# Nanobody mutations against a DUF1573 domain-containing protein

The target is a DUF1573 domain-containing protein from Flavobacteriia: MKHLFCLLSFFVIFGLNAQVSTSTKKTNQLKFDKVEIIRNEIPYDSKELFVFTFVNKSGKPLKITNVQTSCGCTTAEKPENAIPNNKKGKISVSYDTKRVGEFVKTITVSSDQTEPVVLTIRGIVLPEKTH

The starting binder is a nanobody, numbered sequentially along its chain: QVQLQESGGGLVQAGESLRLSCAASGGIFGIYFLGWFRQAPGKEREFVASIRWSTNAIYAMDFVKGRFTISRDNSKNTLYLQMNSLKPEDTAVYYCAAIQRIGGSLQRLYLMYWGQGTQVTVSS

All structures and binding outcomes here are computed predictions, with no experimental measurements behind them.

## Round 1

Problem: Would dropping the binder mutations Arg108Asn/Met112Asn mean missing a better design?

Solution: No, predicted binding declines sharply, and the starting design remains the baseline. In the binder's CDR3 loop, Arg108 grazes target Asn40, while Met112 rests against target Gly101 and Glu102. The variant has no reliable bound model. A short, polar asparagine may cover methionine's patch poorly, though the two mutations cannot be judged separately.

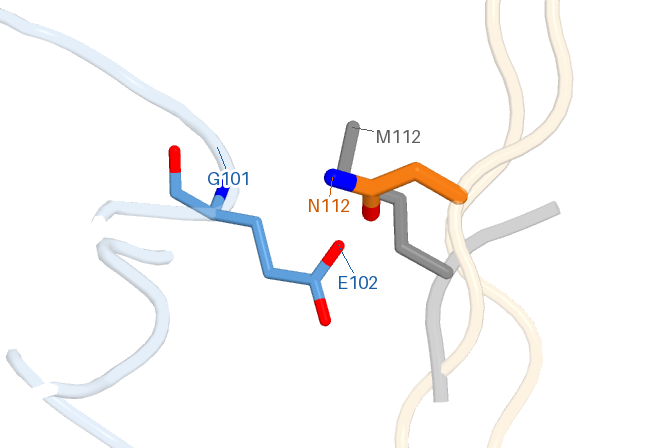
Met112Asn near target Gly101 and Glu102, with the old side chain gray, the new one orange and target residues blue. Dashes in these pictures mark polar contacts in a single prediction; the description keeps to bonds found in a majority of the models.

## Round 2

Problem: Does Ser50Asp/Tyr59Ser hurt or help binding?

Solution: It hurts predicted binding badly. In CDR2, Ser50 brushes target Pro127, and Tyr59 lies against target Pro127 and Glu128, hydrogen-bonding to the latter. The variant cannot be placed with confidence. Losing the ring and adding negative charge near the glutamate could both contribute.

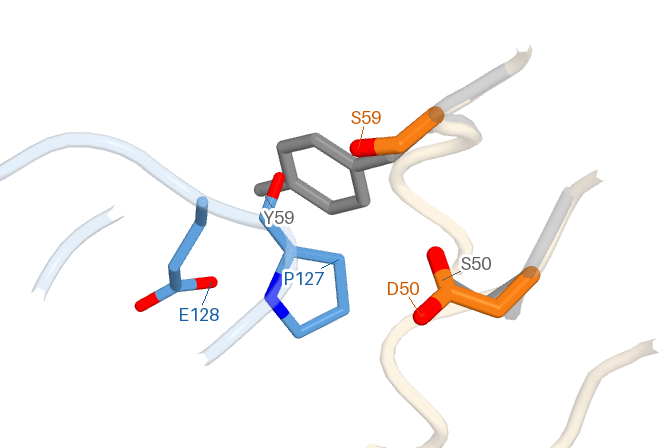
Ser50Asp/Tyr59Ser laid onto the baseline pose, beside target Pro127 and Glu128.

## Round 3

Problem: Does binding rise after Arg52Leu/Gln107Leu?

Solution: No, computed binding falls steeply. Arg52 in CDR2 forms a salt bridge with target Glu128, whereas Gln107 in CDR3 has no steady partner. No dependable complex emerges. Leucine cannot pair with a charge, which is a plausible cause, although neither mutation is tested alone.

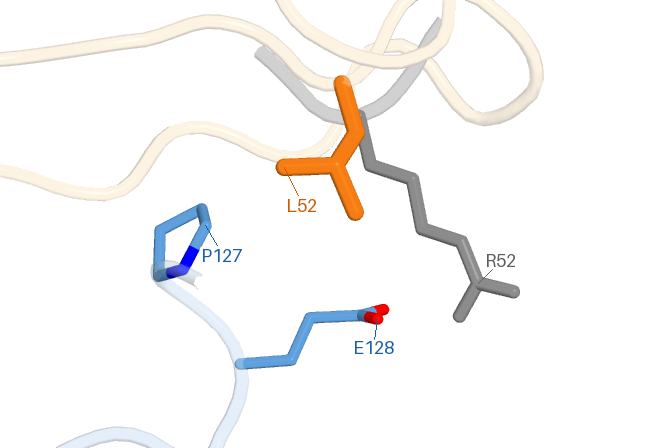
Arg52Leu beside target Pro127 and Glu128.

## Round 4

Problem: If the binder carries Tyr32Met/Phe33Arg, does binding get stronger?

Solution: No, it is predicted to weaken greatly. In CDR1, Tyr32 hydrogen-bonds to target Glu128, and Phe33 covers target Leu126, Pro127 and Glu128. The variant's placement is uncertain. A charged arginine may suit the nonpolar leucine and proline poorly, but the pair does not isolate that effect.

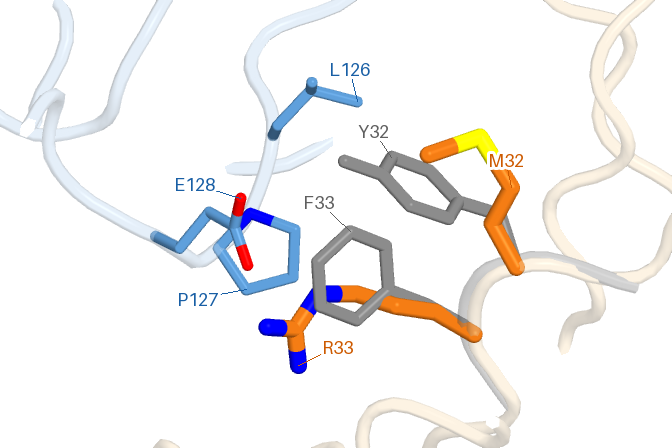
Tyr32Met/Phe33Arg laid onto the baseline pose, near target Leu126, Pro127 and Glu128.

## Round 5

Problem: How does Tyr59Trp stack up against the baseline?

Solution: It is roughly level in predicted binding and is not kept. The larger CDR2 ring retains target Pro127 and trades the contacts with Glu128 for packing against target Tyr44 and Lys129. Binder Phe33 also loses target Leu126. The gains and losses may cancel.

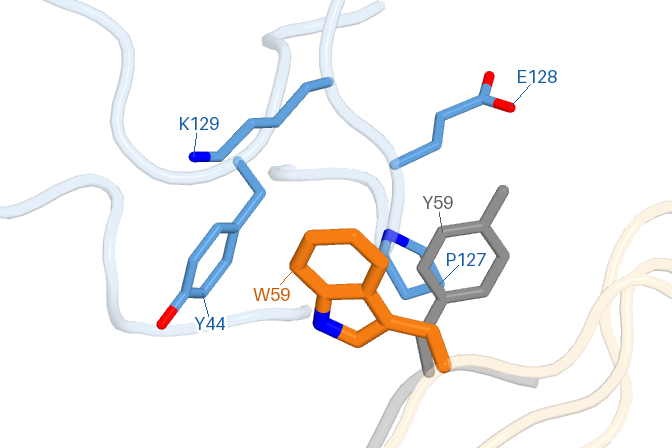
Tyr59Trp among target Tyr44, Pro127, Glu128 and Lys129.

## Round 6

Problem: With Ser50Asn/Leu111Tyr swapped in, does the binder hold on any differently?

Solution: Yes, its modelled hold is far weaker. Beforehand, Ser50 in CDR2 just reaches target Pro127, and Leu111 in CDR3 skims target Ile124. Both replacements are larger and might crowd their surroundings, but without a trustworthy bound structure the cause stays open.

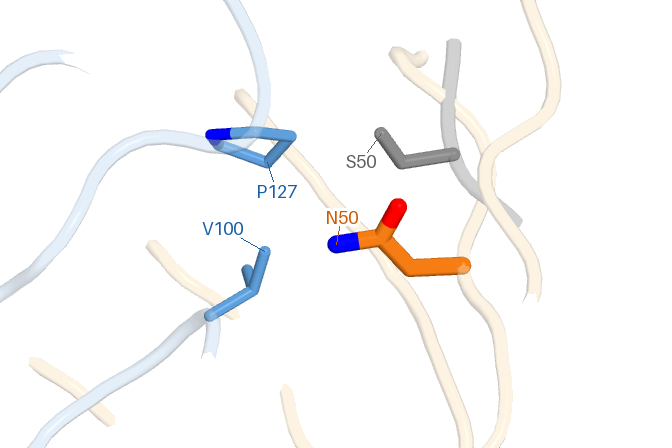
Ser50Asn near target Val100 and Pro127.

## Round 7

Problem: Would leaving out Asn56Asp/Met112Phe mean missing a better binder?

Solution: No, predicted binding declines. Position 56 in CDR2 has no steady target contact before or after. Binder Phe112 keeps target Gly101 and Glu102, and both it and binder Tyr110 gain target Ile124. However, binder Phe37 loses target Gly101, and binder Phe33 and Ile99 lose target Leu126. The rigid ring may shift how the binder sits, though the added charge could also matter.

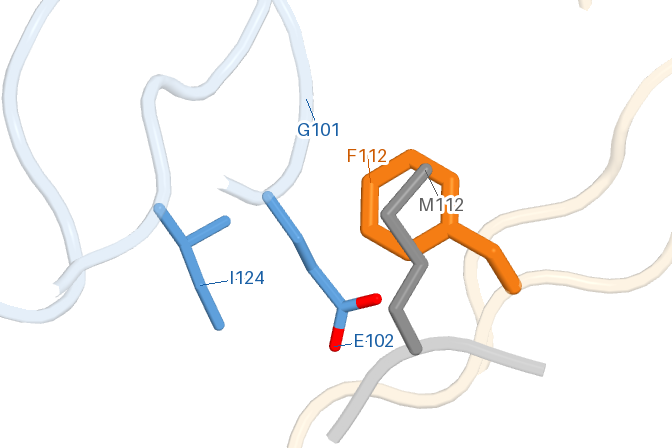
Met112Phe beside target Gly101, Glu102 and Ile124.

## Round 8

Problem: Does Tyr110Asp hurt or help binding?

Solution: It hurts severely in the prediction. Tyr110 in CDR3 sits against target Asn40, Glu41 and Leu126, with a backbone hydrogen bond to Asn40 and another hydrogen bond to Glu41. With aspartate, no convincing pose is found. Repulsion from Glu41, perhaps compounded by lost packing, is a likely reason.

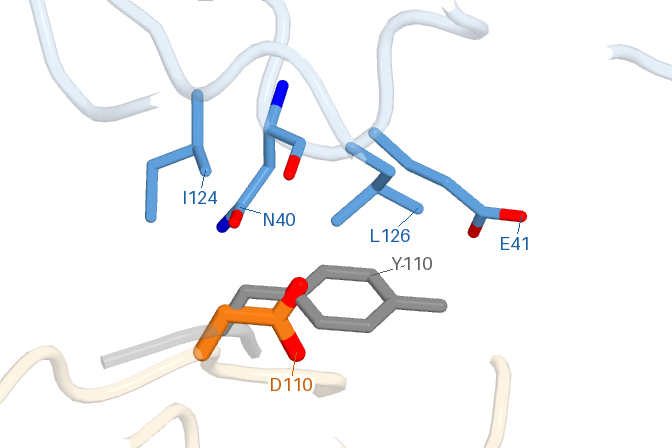
Tyr110Asp laid onto the baseline pose, near target Asn40, Glu41, Ile124 and Leu126.

## Round 9

Problem: Does binding rise after Phe33Pro?

Solution: No, predicted binding plunges. The binder loses the ring that covers target Leu126, Pro127 and Glu128, and can no longer be positioned reliably. Proline offers less surface and restricts the backbone, so it may both remove packing and distort CDR1.

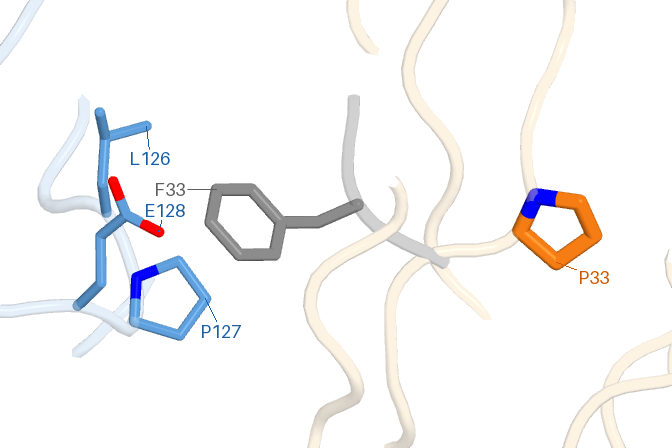
Phe33Pro laid onto the baseline pose, beside target Leu126, Pro127 and Glu128.

## Round 10

Problem: If the binder carries Arg108Gln, does binding get stronger?

Solution: No, computed binding stays about the same, and the baseline stands. Either side chain only grazes target Asn40, while binder Met112 picks up target Ile124. The positive charge at this CDR3 position appears dispensable here.

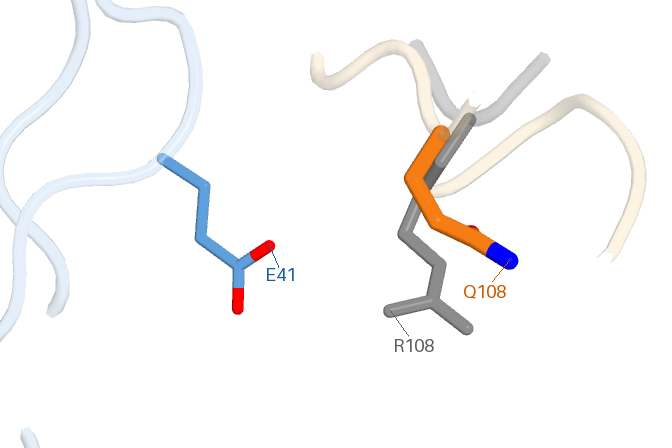
Arg108Gln near target Glu41.

## Round 11

Problem: How does Ile99Val/Leu109Lys compare with the baseline?

Solution: It falls behind in predicted binding. In CDR3, Ile99 packs against target Leu126, which the shorter valine hardly reaches. Lysine at binder position 109 gives up leucine's faint contact with target Asn40. Thinner nonpolar packing may explain the decline, but either mutation could contribute.

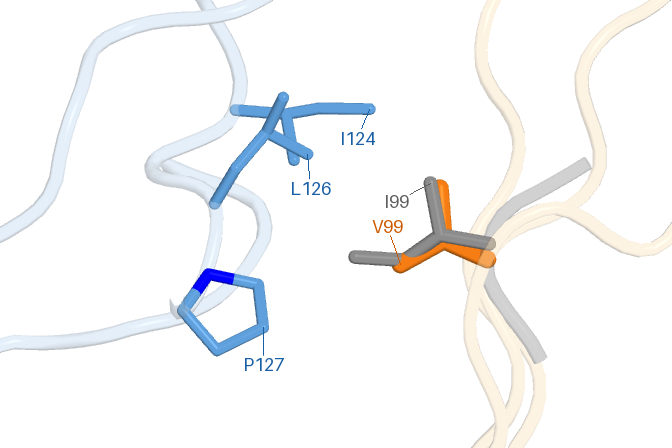
Ile99Val near target Ile124, Leu126 and Pro127.

## Round 12

Problem: Does swapping in Tyr32Trp/Phe33Trp change the binder's hold?

Solution: Yes, it is predicted to lose much of its hold. The original CDR1 rings meet the target stretch from Leu126 to Glu128, whereas the variant yields no credible complex. Two adjacent tryptophans may be too bulky, even though both positions stay aromatic.

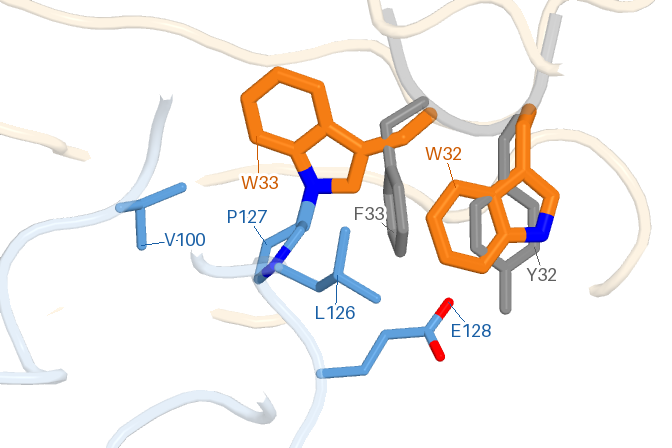
Tyr32Trp/Phe33Trp near target Val100, Leu126, Pro127 and Glu128.

## Round 13

Problem: Would dropping Tyr32Leu mean missing a better binder?

Solution: Yes, it is predicted to bind better and becomes the new baseline. Leucine gives up the hydrogen bond to target Glu128 and has no steady target contact. Elsewhere, binder Glu44 gains a salt bridge to target Lys105, and binder Met112 reaches target Ile124. The benefit seems indirect, perhaps through a change in how the binder settles.

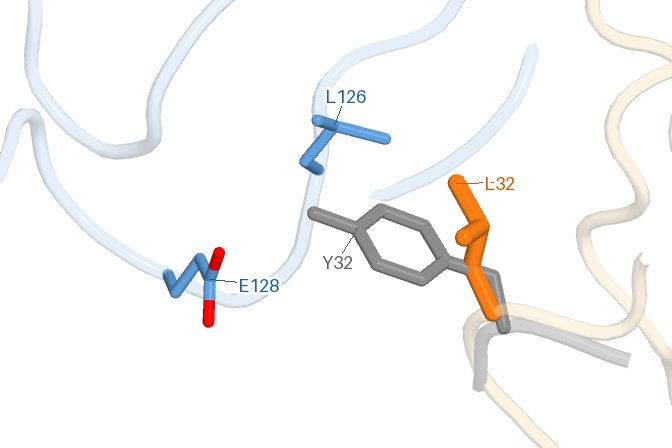
Tyr32Leu near target Leu126 and Glu128.

## Round 14

Problem: Does adding Met112Phe to the Tyr32Leu baseline hurt or help?

Solution: It hurts predicted binding greatly. The ring keeps target Gly101 and Glu102 but loses Ile124. The binder framework also suffers: Phe37 leaves target Gly101, Glu44 loses its bridge to target Lys105, and Trp114 loses a hydrogen bond to target Glu102. New packing of binder Ser50 on target Pro127, and binder Tyr110 on target Ile124, does not compensate. Flexible methionine probably fits this surface better than a rigid ring.

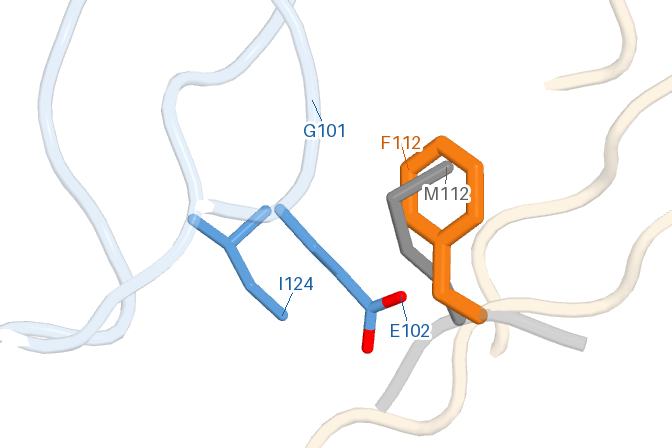
Met112Phe beside target Gly101, Glu102 and Ile124.

## Round 15

Problem: Does binding rise after Ile99Val/Leu109Pro?

Solution: No, modelled binding falls. Binder Pro109 meets target Asn40 more fully than leucine does, but binder Val99 scarcely reaches target Leu126, and binder Glu44 loses target Lys105. As in round 11, shortening position 99 looks costly, though neither round isolates it.

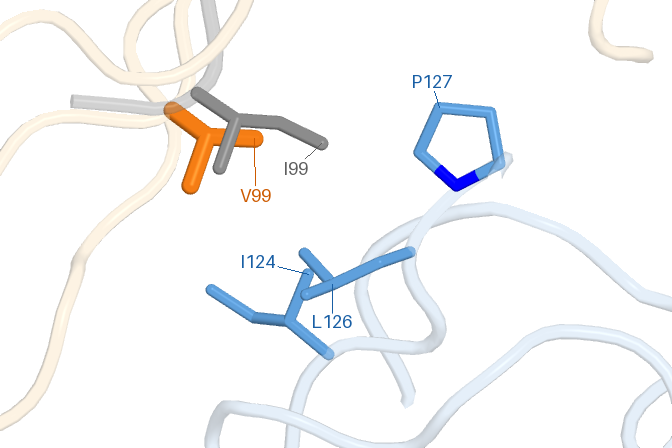
Ile99Val beside target Ile124, Leu126 and Pro127.

## Round 16

Problem: If the binder carries Leu111Thr/Met112Phe, does binding get stronger?

Solution: No, it is expected to weaken drastically. Threonine loses leucine's light touch on target Ile124. Binder Phe112 retains methionine's partners, yet binder Phe37 and Trp114 lose target Gly101 and Glu102, respectively. That Phe37 contact disappears in rounds 7 and 14 too, suggesting that the new ring disturbs framework packing.

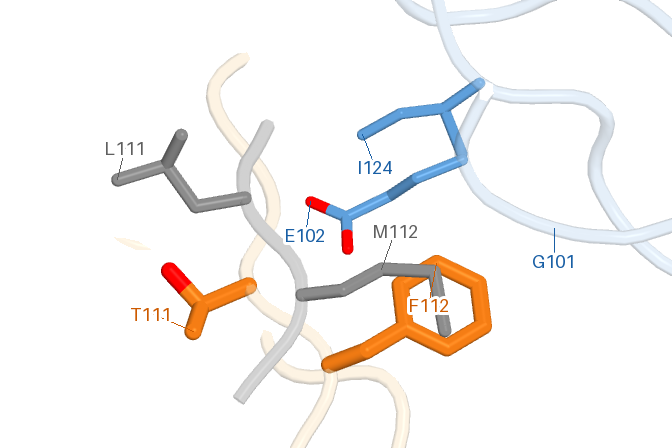
Leu111Thr/Met112Phe near target Gly101, Glu102 and Ile124.

## Round 17

Problem: How does Phe33Tyr/Arg108Thr stack up against the baseline?

Solution: It trails in predicted binding. Tyrosine keeps phenylalanine's packing and adds a hydrogen bond to target Glu128, while threonine loses arginine's slight contacts with target Asn40 and Glu41. These contacts do not clearly explain the decline.

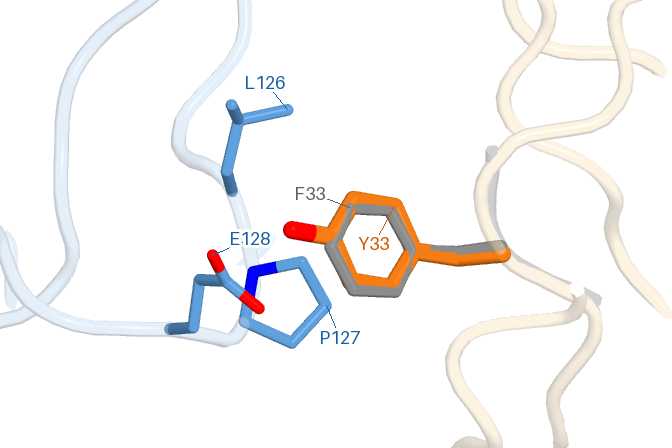
Phe33Tyr beside target Leu126, Pro127 and Glu128.

## Round 18

Problem: With Ile99Phe/Tyr110Lys swapped in, does the binder hold on any differently?

Solution: Yes, it is predicted to hold on better, and both mutations are kept. Where binder Ile99 meets only target Leu126, phenylalanine spans target Val100, Ile124, Leu126 and Pro127. Binder Lys110 gives up tyrosine's packing against target Asn40 and Glu41, merely brushing Asn40 and Ile124. Meanwhile, binder Arg101 gains a salt bridge to target Glu41, and binder Leu109 packs against that glutamate and forms a backbone hydrogen bond to target Asn40. Fuller nonpolar coverage and a resettled CDR3 may both help, so neither mutation earns the credit alone.

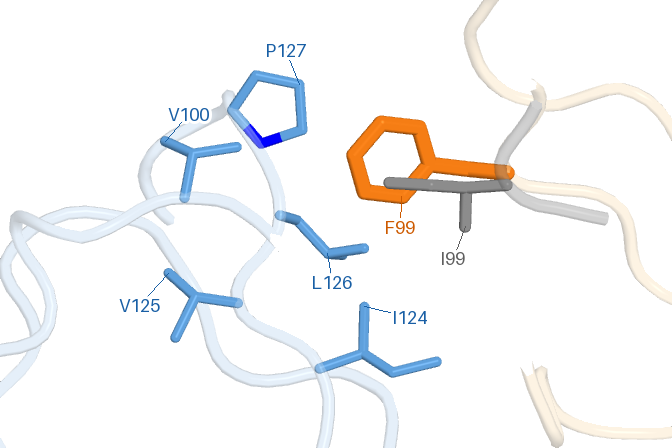
Ile99Phe among target Val100, Ile124, Val125, Leu126 and Pro127.

## What the target wants from a binder

The best design carries Tyr32Leu/Ile99Phe/Tyr110Lys. It is predicted to bind far better than the start, with a confidently modelled interface.

Its sequence is: QVQLQESGGGLVQAGESLRLSCAASGGIFGILFLGWFRQAPGKEREFVASIRWSTNAIYAMDFVKGRFTISRDNSKNTLYLQMNSLKPEDTAVYYCAAFQRIGGSLQRLKLMYWGQGTQVTVSS

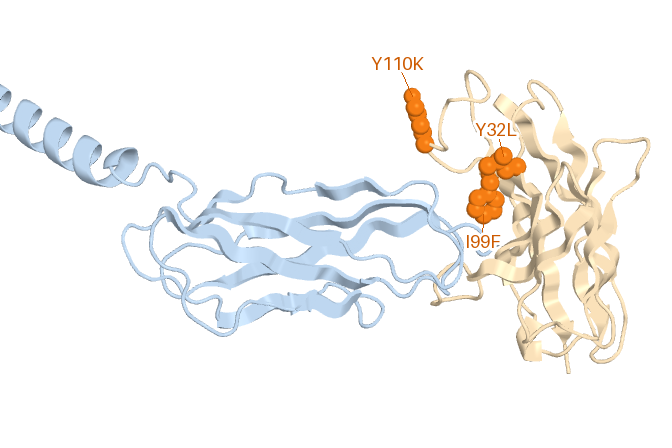
The final complex, with the target pale blue, the binder pale orange and the Tyr32Leu/Ile99Phe/Tyr110Lys side chains as orange spheres.

The predictions favor aromatic cover for the target's nonpolar Val100, Ile124, Leu126 and Pro127, supplied by binder Phe33, Phe37, Phe47, Tyr59 and Phe99. Beside these, they favor flexible methionine at binder position 112, against target Gly101, Glu102 and Ile124, with binder Trp114 hydrogen-bonding to Glu102.

Around that core, the favored design pairs opposite charges: binder Arg52 with target Glu128, binder Arg101 with target Glu41, and binder Glu44 with target Arg99 and Lys105. Binder Leu109 adds backbone hydrogen bonds to target Asn40 and Glu41. Several of these roles, including those of the framework residues, rest on modelled contacts alone. Leucine is preferred to tyrosine at binder position 32, and lysine is accepted at 110 alongside Phe99.

The predictions argue against proline at binder position 33, aspartate at 110 and phenylalanine at 112. Less directly, paired mutations caution against shortening position 99, removing Arg52, shrinking Tyr59, replacing Ser50 with aspartate or asparagine, or filling both 32 and 33 with tryptophan.